# Side-chain swaps in a minibinder against a RidA family protein

The target, a RidA family protein from Candidatus Bipolaricaulota: MNGKRKAIVPPGIHTAGPYSPAIRAGDFLFVSGQIPVGPSGELVRGGIEDQARQCLENLRAVLSAAGADFPHLVKVTIYLTDMGDFDAVNRIYAEYFDLEPPARACVQVGALPKGARLEIEALAYLGD

The starting binder, 79 residues long: SREAELRQFIAALREIIRLDKAVFNKLKRKYLRRIADGSVGDEDKAETRQRLEKLRASTNRSIAINNRQIAELQAELAQ

Two binder helices lay across the site. Helix 1 ran from the target's P39 and P11 loops past S64 to H72. Helix 2 reached from the target's D98–E100 loop across E95, R60 and E57 to Q54 and P39. Nothing here was measured; all structures and outcomes were computed. Each variant was built on the best design so far, called the reference, and compared with it.

## The E95 contact and the face of helix 1

The R61V variant lost a great deal of predicted binding strength against the reference. Binder R61 had formed a salt bridge with target E95 and a hydrogen bond to its backbone. Valine can do neither, and the variant could not be placed reliably. Those bonds probably outweighed any repulsion from nearby target R53.

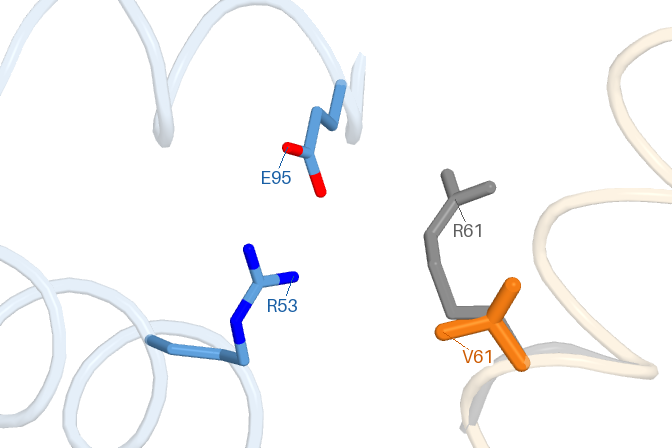
R61V overlaid on the reference pose near target R53 and E95, with the old side chain gray, the new one orange and target residues blue. Throughout, dashed lines are the polar contacts of just the one model drawn; a bond that most other predictions lack is treated as absent in the text.

Modelling suggested that L19Y severely hindered recognition of the target. The leucine had rested against target P11 and S64, whereas tyrosine gave no dependable binding arrangement. Its long, rigid ring may have been a poor match for that space.

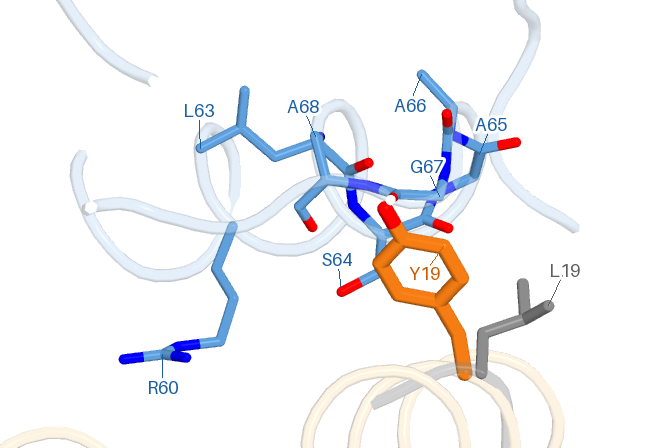
L19Y overlaid on the reference pose near target R60, S64 and A65.

Predicted affinity after L27I was sharply reduced. Binder L27 had leaned on target H72, and with isoleucine the binder's position became uncertain. The two side chains are equally large and similarly greasy, so the likely problem was shape: isoleucine branches closer to the backbone.

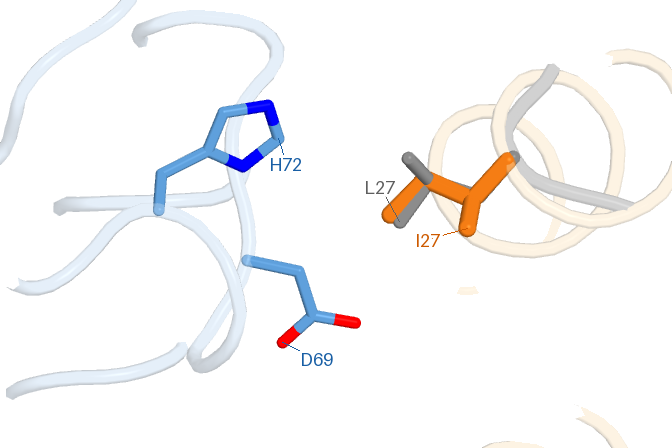
L27I overlaid on the reference pose beside target D69 and H72.

For E15M, the computed verdict was a badly impaired binder. The glutamate had lain against target P11, and no convincing complex emerged with methionine. Since methionine could also cover a proline, that contact does not explain the loss.

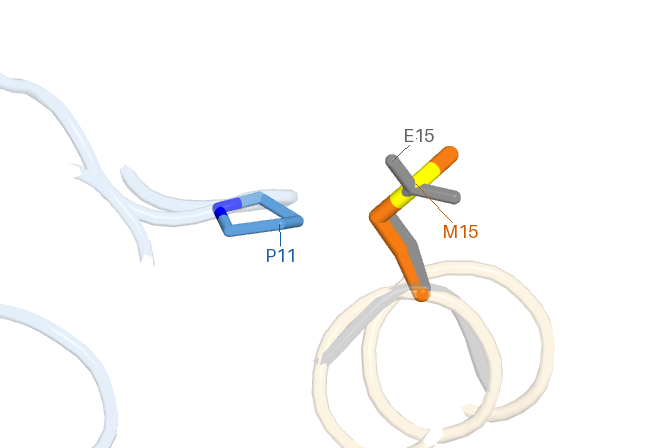
E15M overlaid on the reference pose beside target P11.

When L19V was introduced, predicted binding was greatly weakened. The variant had no trustworthy placement, and valine was probably too short to bridge target P11 and S64. Together with the tyrosine result, this suggested a spot that needed leucine's particular reach and shape.

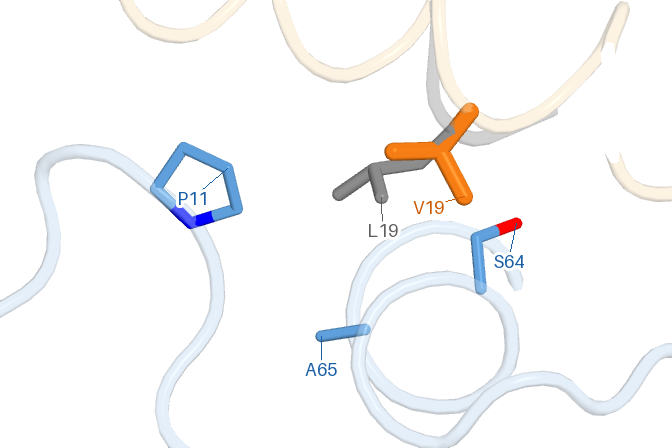
L19V overlaid on the reference pose near target P11, S64 and A65.

## Helix 2, between target P39 and R60

Judged against the reference, Q69Y conferred much better predicted binding. The glutamine had touched target P39 and hydrogen-bonded to target Q54. Tyrosine kept both interactions and also packed against Q54, although binder F9 lost contact with P39. The ring plausibly buried more surface while preserving the polar link. This variant became the reference.

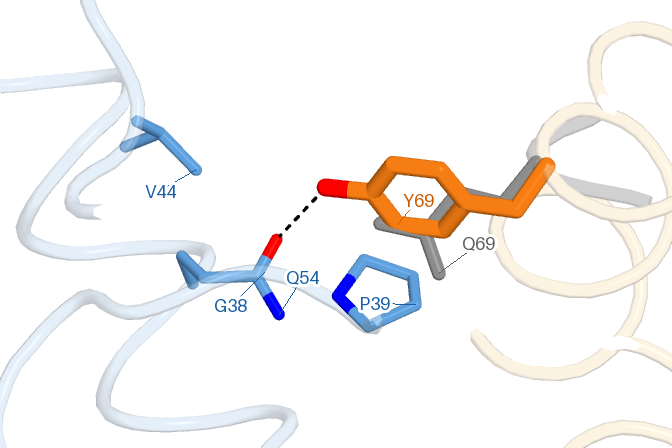
Q69Y with target G38, P39, V44 and Q54.

The modelled interaction of the S58Y variant was far weaker than that of the reference. Binder S58 had hydrogen-bonded to target R60, and the tyrosine version found no clear way to dock. Losing a small hydroxyl group suitably placed for the arginine may have been responsible.

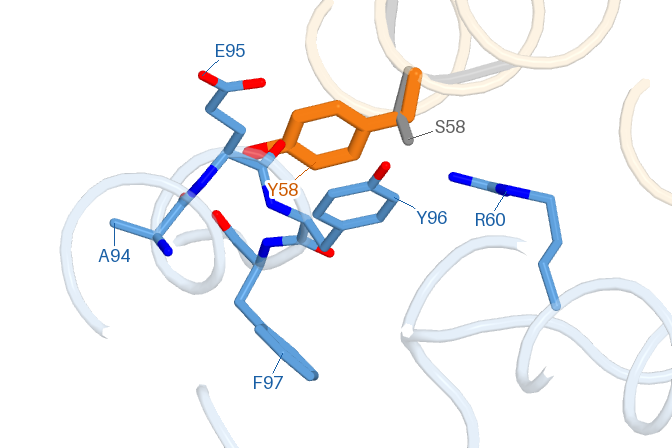
S58Y overlaid on the reference pose near target R60, E95 and Y96.

The calculations suggested that L73F enhanced recognition of the target. Leucine had made no consistent contact, but phenylalanine reached target P39. Aromatic rings sit well against proline, which probably accounted for the gain. The swap joined Y69 in the reference.

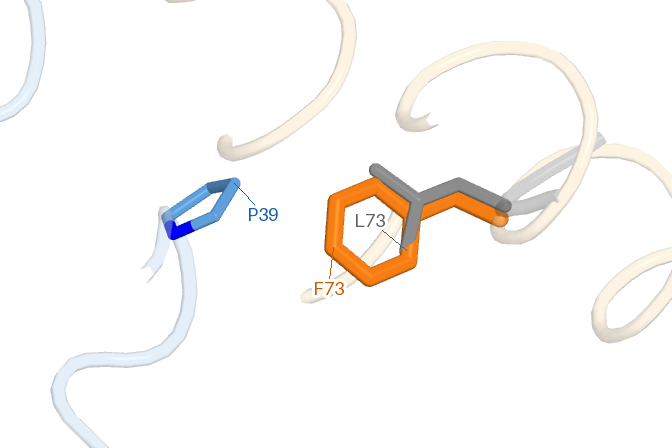
L73F with target P39.

Expected affinity after S62V fell steeply. The serine had hydrogen-bonded to target E57 and rested against target R60; with valine, the complex was poorly defined. A branched hydrocarbon cannot replace that bond and was probably unwelcome between charged side chains.

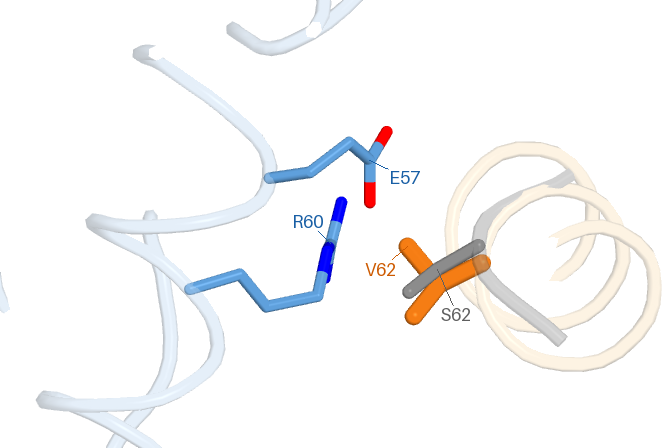
S62V with target E57 and R60.

## The target's loops and the flank of R60

V23Y came out as a severely impaired binder in the prediction. Binder V23 had fitted against target G67 and A68, and the tyrosine variant lacked a credible placement. Such small target residues bring a partner close to their backbone, likely leaving little room for a ring.

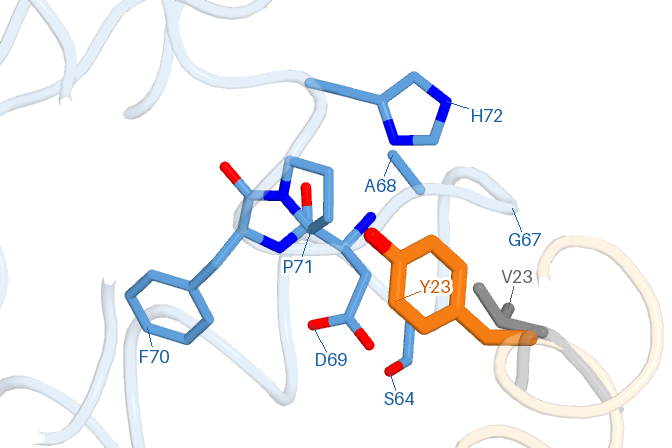
V23Y overlaid on the reference pose near target G67, A68 and D69.

With E47R in place, predicted binding was essentially unchanged, and the reference was retained. Arginine touched target L99 just as glutamate had. The contact probably used the carbon portion of the side chain, making the charge at its tip unimportant.

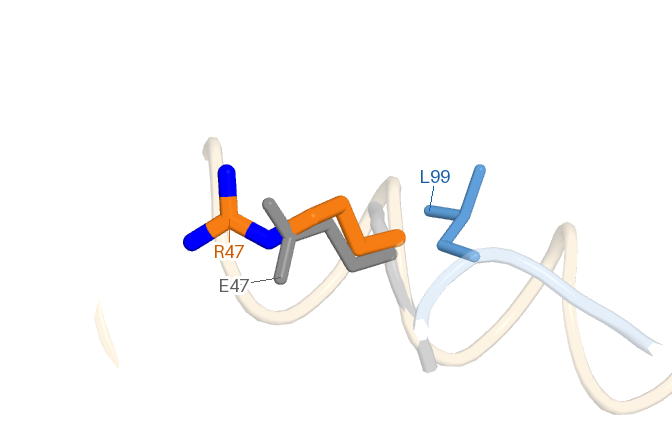
E47R with target L99.

Compared with the reference, V23L conferred greatly diminished binding in the model. Leucine kept target A68 but traded G67 for D69. Binder L27 also shifted from target H72 to D69, while binder L19 lost target S64 and binder E47 lost target L99. Even slightly more bulk here appeared to disturb the seating of the binder, consistent with the tyrosine result.

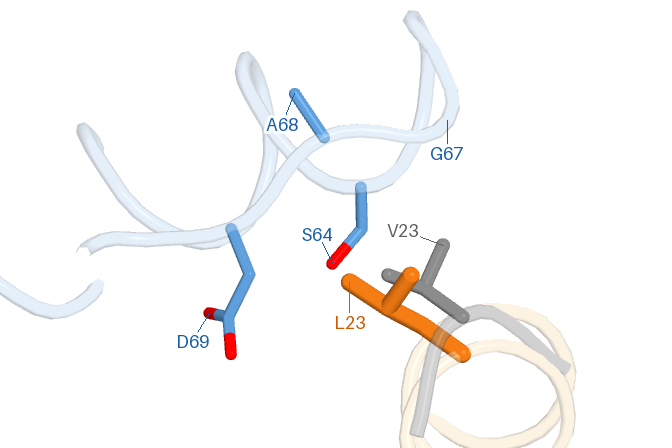
V23L with target S64, G67, A68 and D69.

The T59F variant roughly matched the predicted strength of the reference and was not carried forward. Threonine had hydrogen-bonded to target R60, whereas phenylalanine found no lasting partner. Binder K54 meanwhile gained contact with target D98. Either the hydrogen bond contributed little or the added contact offset its loss.

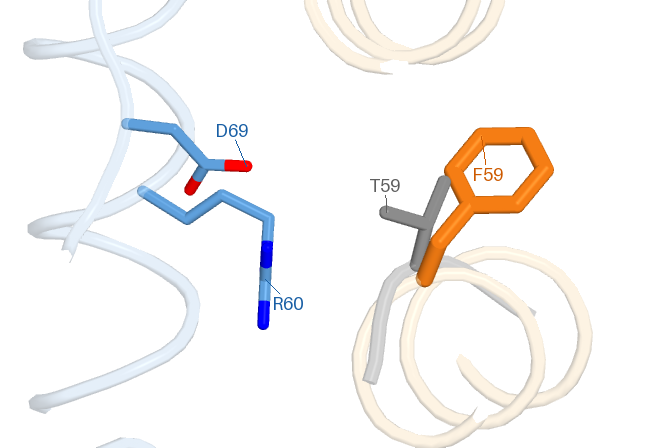
T59F with target R60 and D69.

According to the model, L13V had little effect on recognition, so leucine stayed. Both side chains touched target P39. With binder Y69 and F73 also covering that proline, a shorter hydrophobic residue was apparently enough.

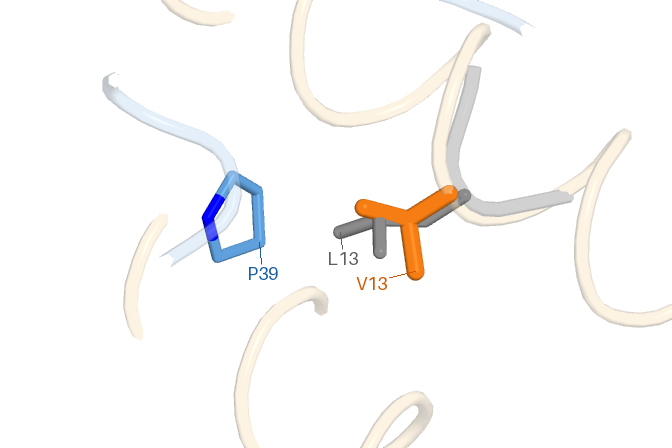
L13V with target P39.

Computed affinity after E47L was about the same, and the reference stood. Leucine preserved the contact with target L99. Acidic, basic and hydrophobic residues had now performed alike, suggesting that this peripheral position placed few demands on chemistry.

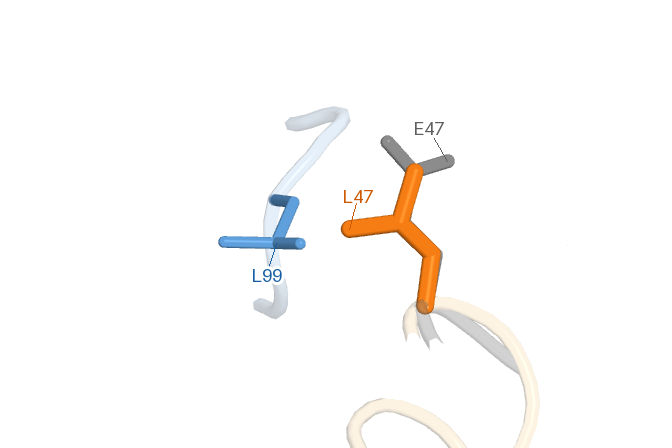
E47L with target L99.

## The middle of the site, around target R60 and S64

The predicted verdict on D20H was an improved binder. Aspartate had hydrogen-bonded to target S64; histidine did so too and also lay against target R60, which binder S62 no longer packed against. Binder L19, V23 and K54 gained contacts with target A65, D69 and D98, respectively. A flat, polar ring can cover an arginine while hydrogen-bonding, and this may have seated the binder more snugly. The swap entered the reference.

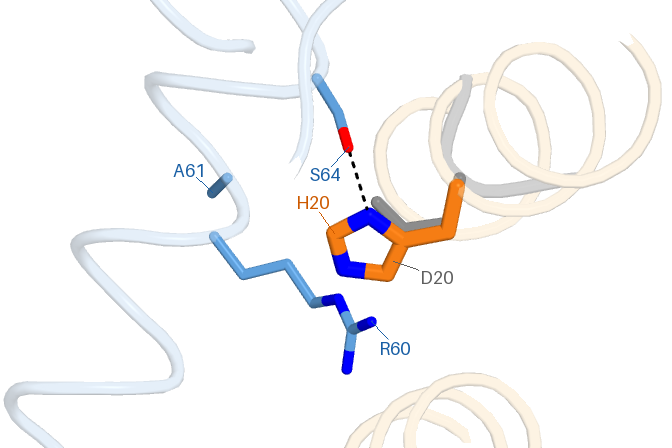
D20H with target R60, A61 and S64.

When S58W was introduced, predicted binding was weakened. The backbone hydrogen bond to target R60 survived, but the serine's side-chain bond was gone. Tryptophan reached target P71, Y96 and F97 and hydrogen-bonded to the backbone of target E95, while binder L55 lost P71 and binder V23 lost target D69. The new contacts apparently did not repay what they displaced. As with tyrosine, giving up the serine's bond to R60 was a plausible cost.

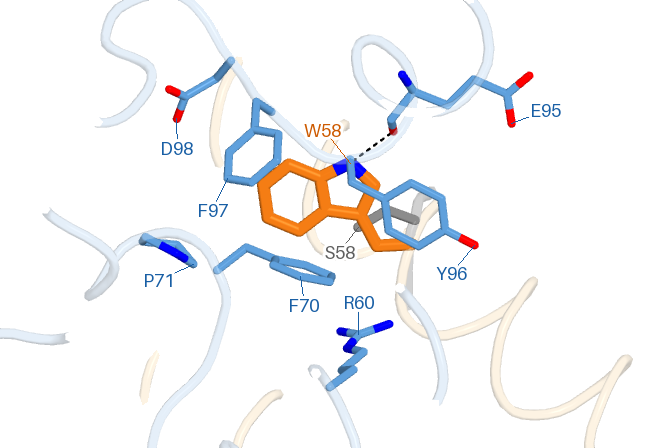
S58W with target R60, P71, E95, Y96 and F97.

## The whole interface

The best design carried D20H/Q69Y/L73F and was predicted to bind far better than the start, with a confidently modelled interface.

Its sequence: SREAELRQFIAALREIIRLHKAVFNKLKRKYLRRIADGSVGDEDKAETRQRLEKLRASTNRSIAINNRYIAEFQAELAQ

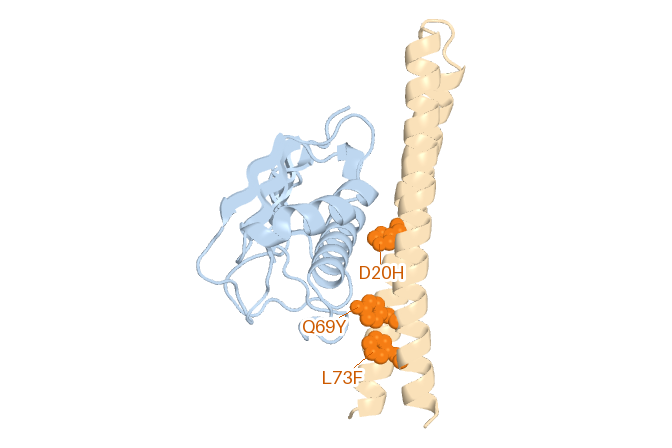
The final complex, with the target pale blue, the binder pale orange and the D20H/Q69Y/L73F side chains as orange spheres.

The predictions favored aromatic rings around target P39: phenylalanine at binder position 73, and tyrosine at 69, where it also hydrogen-bonded to target Q54. In the middle of the site they favored polar partners, with binder H20 against target R60 and S64, small serines at binder 58 and 62 for target R60 and E57, and binder R61 for target E95.

Along helix 1, the preference was for exact shapes: leucine at 19 and 27, and valine at 23. Binder E15 also mattered, for unclear reasons, while positions 13, 47 and 59 tolerated the swaps tried. The changes to avoid, by these predictions, were enlarging binder position 23, reshaping the leucines at 19 and 27, and replacing the polar side chains at 58, 61 and 62 with aromatic or greasy ones.